# An antibody Fv against an Allobaculum mucilyticum S24 family peptidase

The surface this Fv covers on the S24 family peptidase of Allobaculum mucilyticum centres on a loop bearing a proline and two phenylalanines. Neighbouring strands and loops extend this nonpolar patch, and polar and charged side chains surround it. All structures and binding outcomes described here come from computation, not measurement.

Target sequence: MKLNEMKYEMLEVVDDGNLSQLDVFVLKIEDWQFEPFFKKGDFLLFTRQNDIEIGQLGVYLKGDRFFIKQKGNGILRSLNVNIPDEPLTADWECIGKFYGKAQLPQ

Starting Fv: VH: QVQLVQSGAEVRKPGASTKVSCKASGYTFTNYAMHWVRQAPGQGLEWMGIILLKYGDTTYAQKLQGRVTMTRDTSTSTVYMELSSLRSEDTAVYYCARDDVFKEDDSKYQMYWGQGTLVTVSS VL: QSVLTQPSSVSGTPGQRVTISCSGSSSNIGRSGVNWYQQLPGTAPKLLIYGNSKRASGVPDRFSGSKSGTSASLAISGLQSEDEADYYCAAYDSSLGSIVFGGGTKLTVL

This is the structural model for those sequences.
């Protein structure tokens, strides 16, 4: 997904008691490479930040595309075991730390 | 040494609920995910859902949505699966199974399974 | 009826190679990685193969997996009497929103 093609929409989510105090944004899962962990159509919340700790899940930019990766020691890992680990180089920019799945109001 | 020890066998009536526990030891609890899988007597395996132990987020089998709840208690390294509105077809051995998806090193991928918990639903 | 189709049984003699098929669809095997599990009588399942062809930790080389289109196969070479067990394939199914298993295949070592 290209950045300049992203659609910015206001999404109403259930506050878990902390969200109003955090700088968060939402990404929608548009494919199924993360199943069964996240389903296509899930809304994932991220706290806006430029680095995460080893073992944490985050969203990274490479070029003009988003990727959800787990940070390893000098590597980025996919939740999909069929996708190889990538070296964590300057080409990768962390833009958020995974907070949780959004709960939508009924 | 990785161990997953499940709670003991249960007998329940239709309409009741059951809550099966799975206590983990021998590893860093939150670095993994936990599946629940059941097997009716003489039958094959059926996936129930998964919980991400670091985050608490769950994904349930569509067939069971609305009846199943998975939780964890990080202070006791225990995962719980609760199934409500029990029916006779819910009689099964229930397994927890650790998914190594969030591993922190280059160790080979593996799954460890609990010993199973028989839940019998009879009137 | 299982979403993934396996033969109900296969047999072989020690030292032979046997294969177990698993047939699915574009909503499961056609787009998702395939796992294989071994279940010895009276025990919990054990992961043998993940991601179509990768062996889980501790699984000997004589177990191998493959996938073509919407079908997968488990091969066991150098068959041994302790391989007598039930074998299940599994994959995520996007239309059902669930991991789905095959019905299982009983392997008999003659």

Binder residues are marked HC (heavy chain) or LC (light chain), and residues without a chain label are the target's. Numbering runs sequentially along each chain and follows no antibody scheme. Each candidate is built on, and compared with, the incumbent, meaning the best design so far.

## The HC loops and the LC rim

The first candidate carries HC K54R, at a CDR-H2 lysine that only grazes target G55. It scores level with the starting design, which remains the incumbent. Arginine makes the same glancing contact, so one long cation probably serves as well as another at this edge.

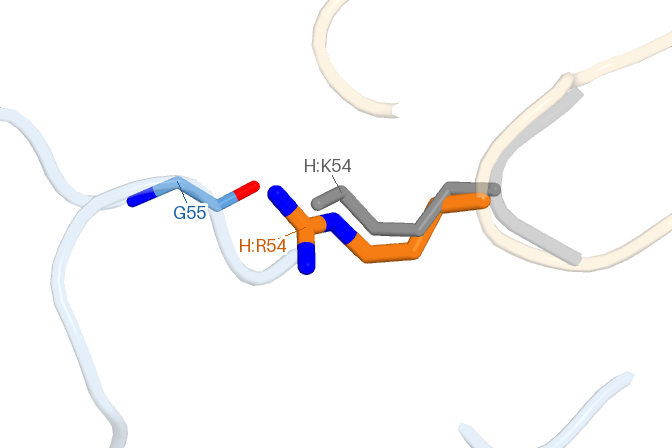
HC K54R beside target G55, with the old side chain in gray, the new one in orange and the target in blue. These views use one predicted model apiece and draw its polar contacts as dashes; the discussion ignores those that don't recur across predictions.

HC F102I/D105Q comes with LC Y50Q. In CDR-H3, HC F102 lies against target Q70 and L79 and hydrogen-bonds to Q70 through its backbone, while the HC D105 backbone bonds to R77. The framework residue LC Y50 rests on V81. The combination is predicted to be harmless, but is not kept. HC I102 meets F37 and L79, LC Q50 stays on V81, and HC Q105 has no lasting partner. The salt bridge from HC D106 to R77 disappears, though new packing, including HC D99 against F37, may compensate.

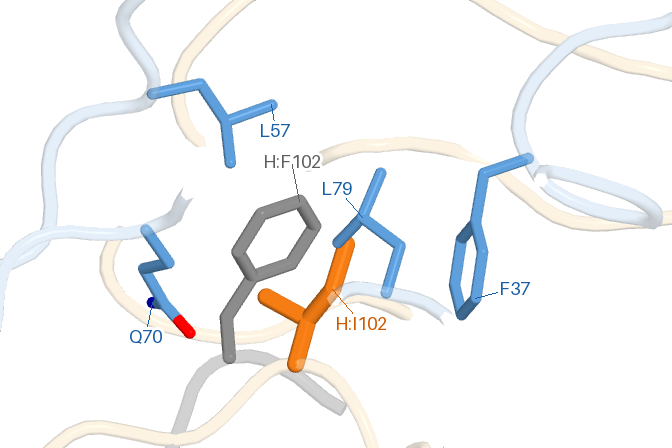
HC F102I among target F37, L57, Q70 and L79.

Next, HC F102I is paired with LC Y92P, replacing both the ring against Q70 and L79 and a CDR-L3 tyrosine that covers target E35 and P36. Predicted binding is about unchanged, and the incumbent stays. Isoleucine still reaches Q70 and L79, whereas the proline merely brushes E35. Neither aromatic ring appears essential in this background.

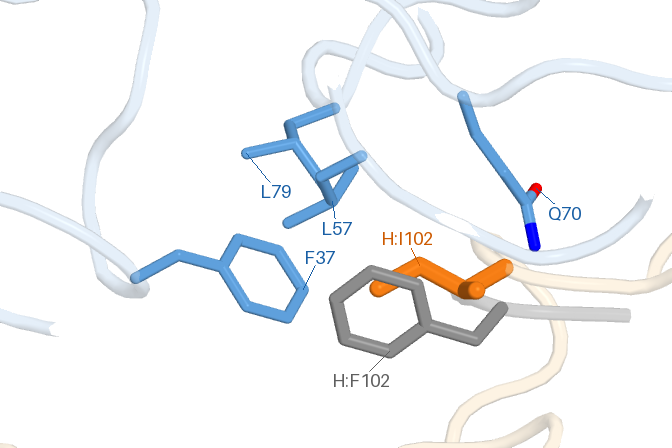
HC F102I with target F37, L57, Q70 and L79 around it.

## CDR-H2 and the surroundings of the nonpolar patch

HC Y55P/K103L and LC G33Y alter three loops together. HC Y55 lies across target L57 and F98 and hydrogen-bonds to the L57 backbone. The HC K103 backbone bonds to R77, and LC G33 is just within reach of N82. This candidate scores far below the incumbent and is dropped. It has no reliable modelled placement, so its contacts cannot be read. Losing the tyrosine is a plausible cause, but the other mutations could contribute.

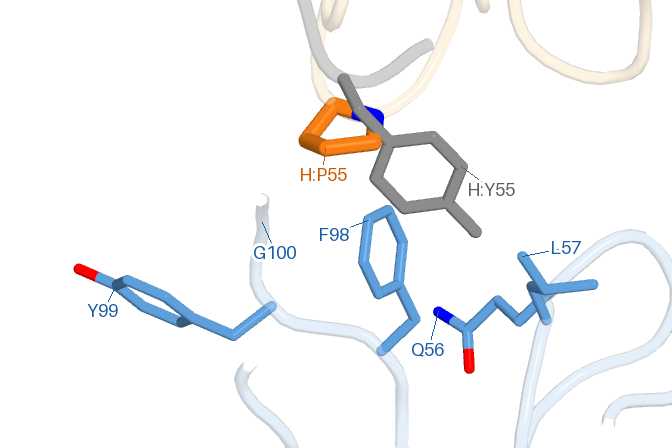
HC Y55P near target Q56, L57, F98, Y99 and G100.

HC L52R changes a CDR-H2 leucine that sits against target F37 and F38. The result is a large predicted loss, and the leucine stays. No dependable arrangement of the complex emerges. The likely difficulty is that a long, charged side chain must shed water and fit into a nonpolar space suited to a compact one.

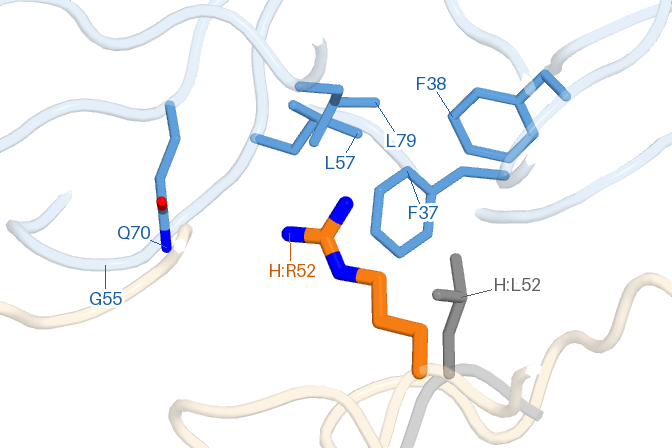
HC L52R beside target F37, F38, L57 and L79.

HC D99I and LC G51N replace residues with only marginal contacts, to target F37 and N82 respectively. Together they are predicted to destabilize the complex severely and are discarded. The Fv cannot be placed with confidence, and the old contacts do not explain why. Either residue might support a loop's shape, the aspartate through internal polar bonds or the glycine through its backbone freedom.

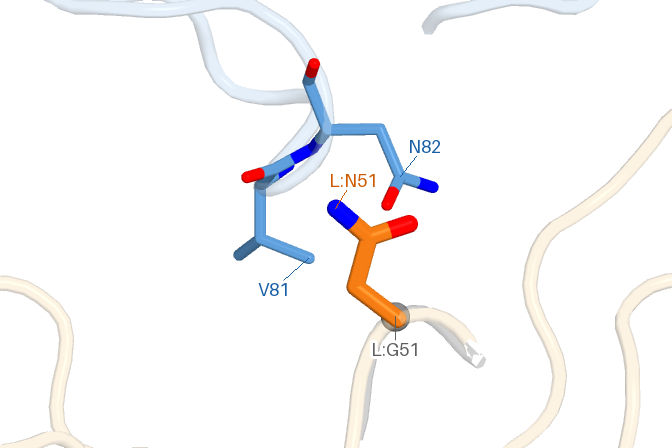
LC G51N, laid onto the incumbent's pose, near target V81 and N82.

HC D57Y puts an aromatic ring in place of a CDR-H2 aspartate that touches target K101 and hydrogen-bonds to its backbone. The mutation is predicted to impair binding and is not adopted. Tyrosine keeps that bond and spreads over F98, G100 and K101. However, HC Y55 loses both its packing and its hydrogen bond with L57, and the HC T58 backbone lets go of K101. The larger ring seems to win its contacts at its neighbours' expense.

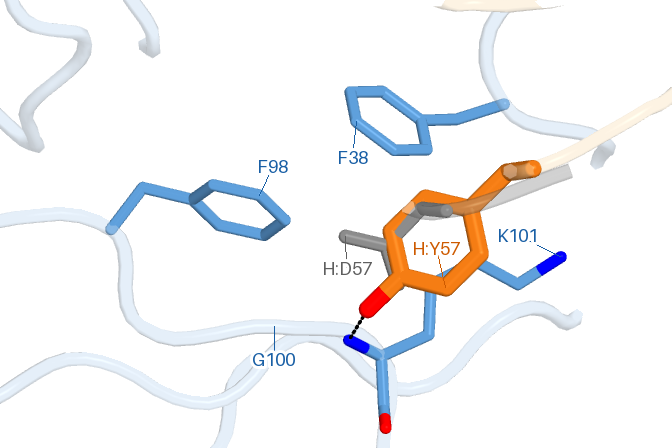
HC D57Y with target F38, F98, G100 and K101.

HC Y55I removes the tyrosine on target L57 and F98, while LC G51Y enlarges the CDR-L2 glycine near N82. The pair is predicted to be very harmful, leaving the incumbent in place. The binding geometry is uncertain. Isoleucine cannot supply the tyrosine's side-chain hydrogen bond, and a ring may not fit where glycine sits, but these effects cannot be separated here.

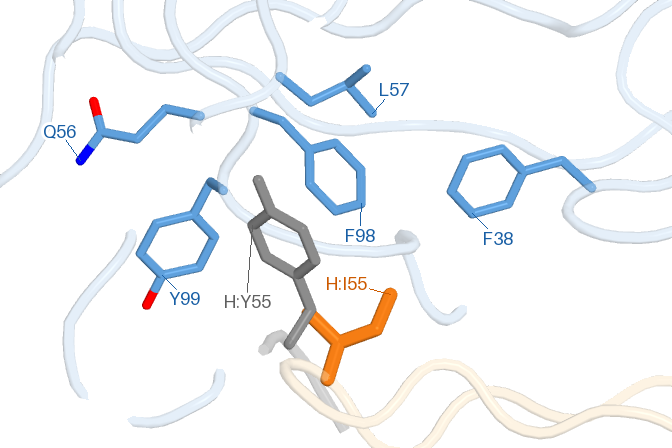
HC Y55I near target F38, L57, F98 and Y99.

## Contacts around target Q70, R77 and K101

HC D57T/K103R changes the aspartate on target K101 and the CDR-H3 lysine whose backbone bonds to R77. This candidate scores above the starting design and becomes the incumbent. HC T57 settles against F98 and G100. HC R103 lies along R77 and makes backbone hydrogen bonds to both Q70 and R77, although it brings like charges together and the HC D106 salt bridge to R77 is lost. Threonine may be small enough to reach F98 without displacing HC Y55, and arginines can stack despite their charge. Either mutation could account for the gain.

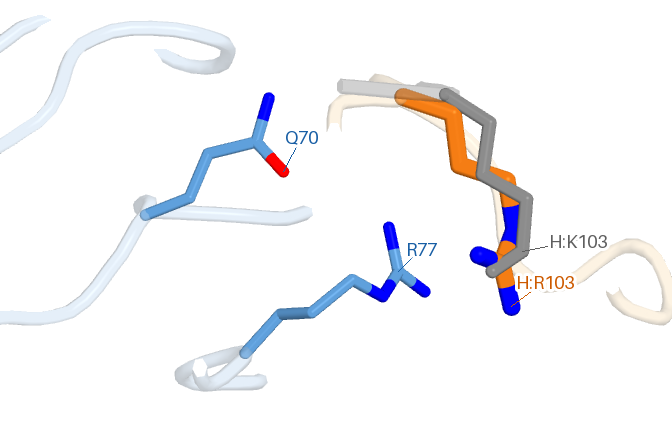
HC K103R beside target Q70 and R77.

HC F102M replaces a ring that, in the new incumbent, contacts target L57, Q70 and L79. The prediction is neutral, so phenylalanine is retained. Methionine reaches the same residues, while HC E104 slips off G55. A flexible nonpolar chain apparently fills this space about as well as the ring does.

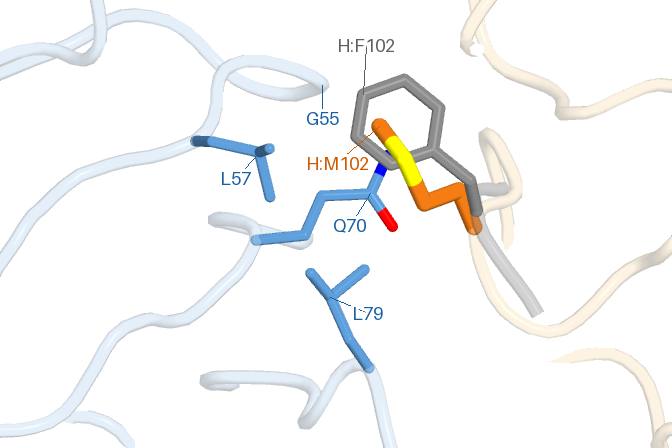
HC F102M among target G55, L57, Q70 and L79.

HC T58I alters a CDR-H2 residue that hydrogen-bonds to target K101 through its backbone. It scores alongside the incumbent and is not carried forward. The bond persists with isoleucine, as is reasonable for a contact that does not use the side chain.

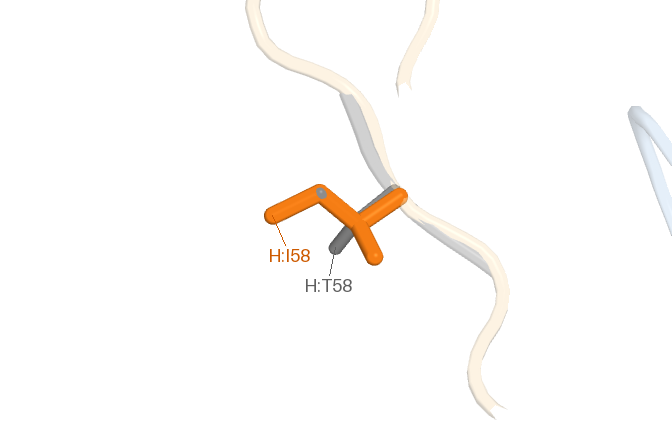
HC T58I, with no target residue near enough to draw.

In HC L52I/F102M/E104D, the outgoing leucine touches target F37 and F38, the phenylalanine L57, Q70 and L79, and the glutamate I54 and G55. The set is predicted to improve binding, and all three mutations enter the incumbent. HC I52 holds both target phenylalanines, HC M102 adds F37 to that position's partners, and HC D104 has no persistent contact. Elsewhere, the HC N31 backbone bonds to Q70, HC K54 meets Q56 and HC T57 meets K101, while hydrogen bonds from HC T59 to P36 and LC K54 to V81 are lost. Since methionine alone is neutral, the gain probably needs at least one of the other mutations, perhaps through a closer fit around F37.

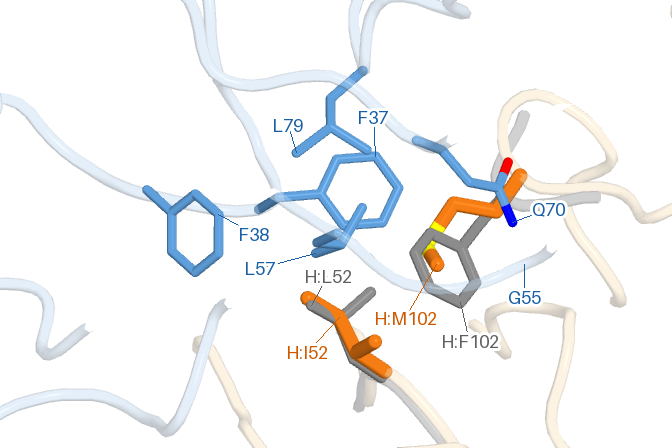
HC L52I/F102M with target F37, F38, L57, Q70 and L79.

## CDR-H3 and its neighbours

HC D100P introduces proline at a CDR-H3 position with no regular target contact. It is predicted to stabilize the complex and joins the incumbent. The proline has no steady partner either, but the loop's contacts shift. HC D105 now rests against G72 and N73 and bonds to the N73 backbone, giving up its own backbone bond to R77, and HC V101 leaves N80 and V81. Because proline restricts the backbone, it may favor a loop shape that suits this surface.

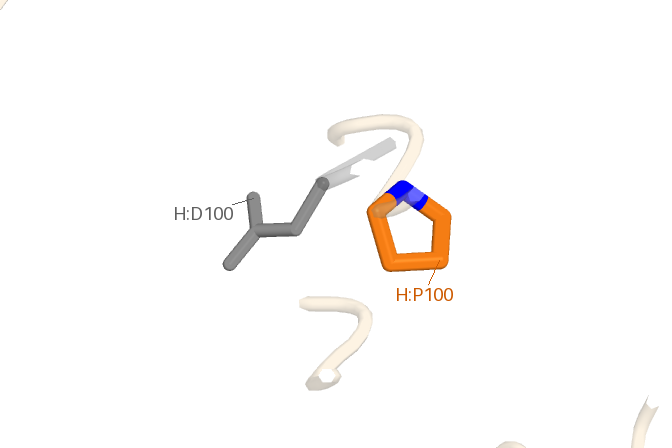
HC D100P, with no target residue within drawing distance.

HC I52L/D104K is combined with LC Y50F. The isoleucine sits on target F37 and F38, the aspartate skims R77, and the tyrosine contacts V81. A large predicted loss follows, and none is kept. HC L52 reaches only F37, HC K104 moves against N73 and G74, and LC F50 has no stable contact. HC A33 also loses F37, and HC M102 loses F37 and L79. Loosened central packing is a likely reason, but leucine serves at HC position 52 in earlier incumbents, so the reversal cannot simply take the blame.

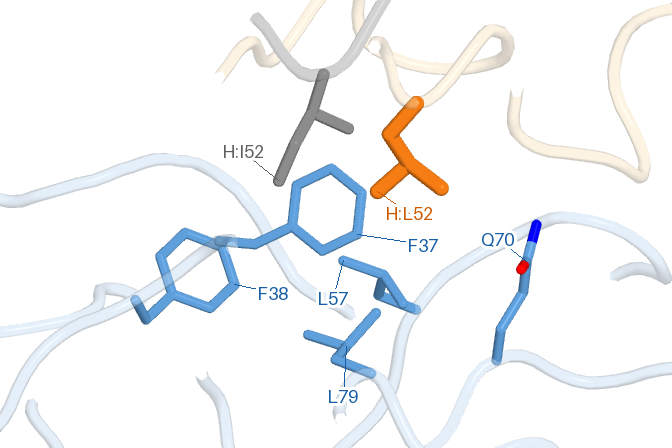
HC I52L near target F37, F38, L57, Q70 and L79.

HC M102S shortens the side chain spanning target F37, L57, Q70 and L79. The candidate scores far below the incumbent, which keeps its methionine. Serine makes only a faint contact with R77, HC V101 loses F37, and HC D105 loses its G72 contact and a salt bridge to R77. Given that phenylalanine, isoleucine and methionine are all tolerated here, the requirement appears to be nonpolar bulk.

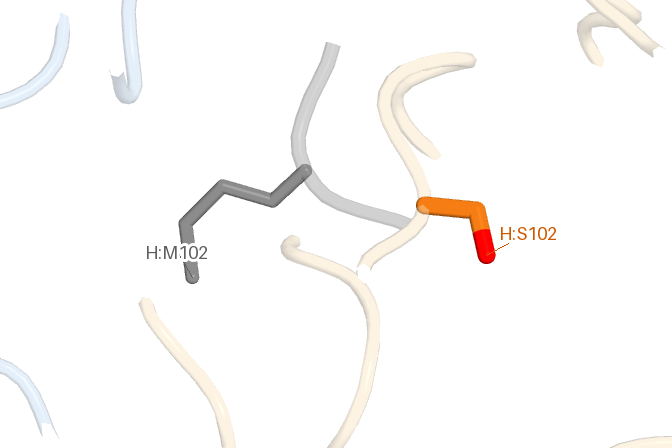
HC M102S, with the old binder laid onto the new pose and no target residue close enough to show.

## The target loop from W32 to F37 and the adjoining strands

LC R31N replaces a CDR-L1 arginine that leans on target W32. It is predicted to be harmless, with no gain to carry forward. Asparagine makes no sustained contact, but LC Y92 takes up packing against W32, which may offset the loss.

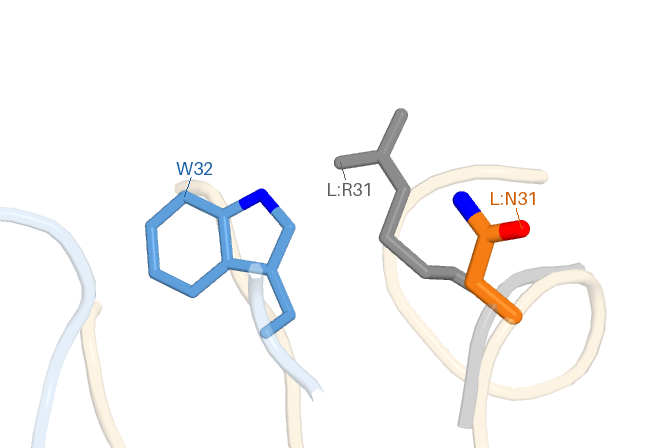
LC R31N beside target W32.

HC A33Q/I50Y/R103I touches every HC CDR. The alanine contacts target F37, and the isoleucine P36 and F37. The arginine lies along R77, bonds through its backbone to Q70 and R77, and in this incumbent forms a salt bridge with D85. The combination is predicted to impair binding greatly and is rejected. No trustworthy placement results. Larger side chains could crowd F37, and isoleucine cannot form the salt bridge, but no single cause is isolated.

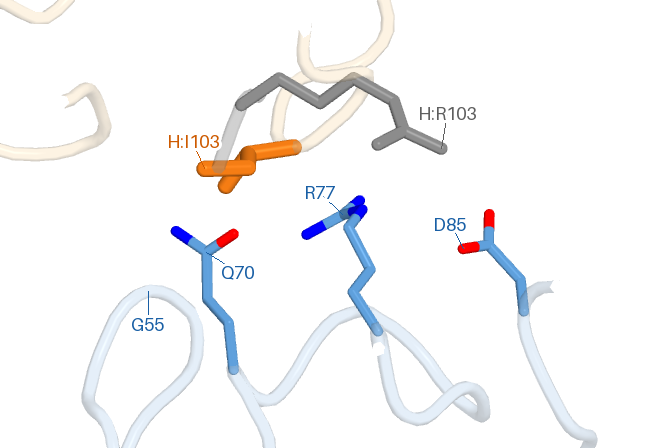
HC R103I, laid onto the incumbent's pose, with target G55, Q70, R77 and D85.

HC Y55R exchanges the tyrosine that covers target L57 and F98 and bonds to the L57 backbone. It is predicted to be very harmful, and tyrosine stays. The model settles on no convincing complex. This mutation isolates the position, and suggests that arginine, although a hydrogen-bond donor, cannot replace a nonpolar ring that holds its hydroxyl in a fixed place.

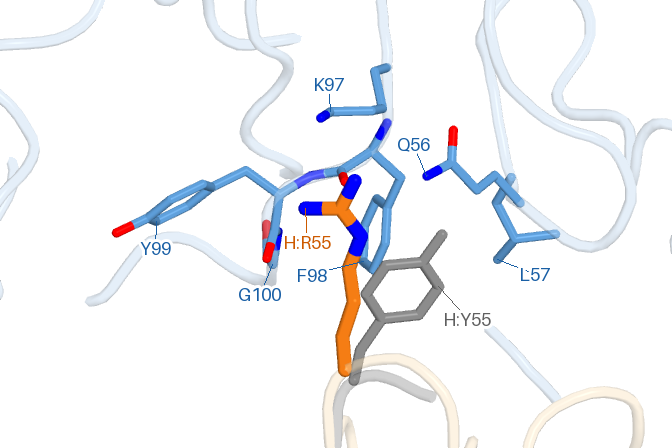
HC Y55R, laid onto the incumbent's pose, near target Q56, L57, K97 and F98.

## The interface as a whole

The best design carries HC L52I/D57T/D100P/F102M/K103R/E104D with an unchanged LC. It scores far above the starting Fv, and its interface is predicted with confidence.

Final Fv: VH: QVQLVQSGAEVRKPGASTKVSCKASGYTFTNYAMHWVRQAPGQGLEWMGIIILKYGTTTYAQKLQGRVTMTRDTSTSTVYMELSSLRSEDTAVYYCARDPVMRDDDSKYQMYWGQGTLVTVSS VL: QSVLTQPSSVSGTPGQRVTISCSGSSSNIGRSGVNWYQQLPGTAPKLLIYGNSKRASGVPDRFSGSKSGTSASLAISGLQSEDEADYYCAAYDSSLGSIVFGGGTKLTVL

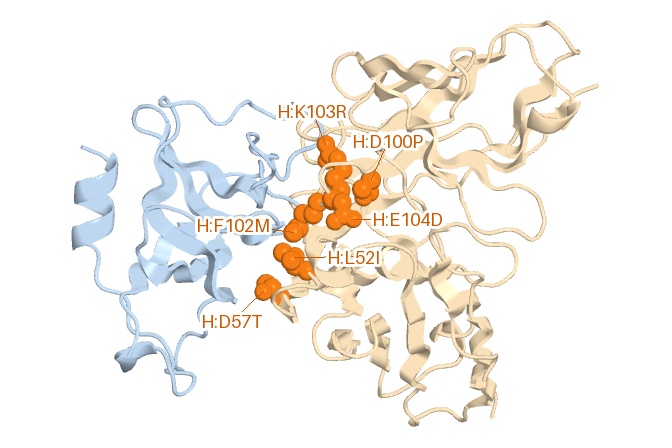
The final complex, with the target in pale blue, the binder in pale orange and side chains that differ from the start as orange spheres.

The predictions favor a close nonpolar fit over target P36, F37, F38, L57 and L79, supplied by HC A33, W47, I50, I52, V101 and M102. The clearest preferences are an aliphatic residue at HC position 52, a sizeable hydrophobic one at HC position 102, and tyrosine at HC position 55 against L57 and F98. Proline at HC position 100 is also favored, apparently for loop shape.

Around that centre, the modelled interface uses backbone hydrogen bonds to target K39, Q70, R77 and K101, plus salt bridges from HC R103 to D85 and HC D105 to R77. Threonine at HC position 57 and arginine at HC position 103 are favored as a pair. HC positions 54 and 58 and LC positions 31 and 92 tolerate the substitutions tried.

The predictions argue against arginine at HC position 52 or 55, a small polar residue at HC position 102, and a bulky ring at HC position 57. Enlarging HC A33, HC I50, LC G33 or LC G51, or replacing HC D99, also calls for caution, though that evidence comes only from combined mutations.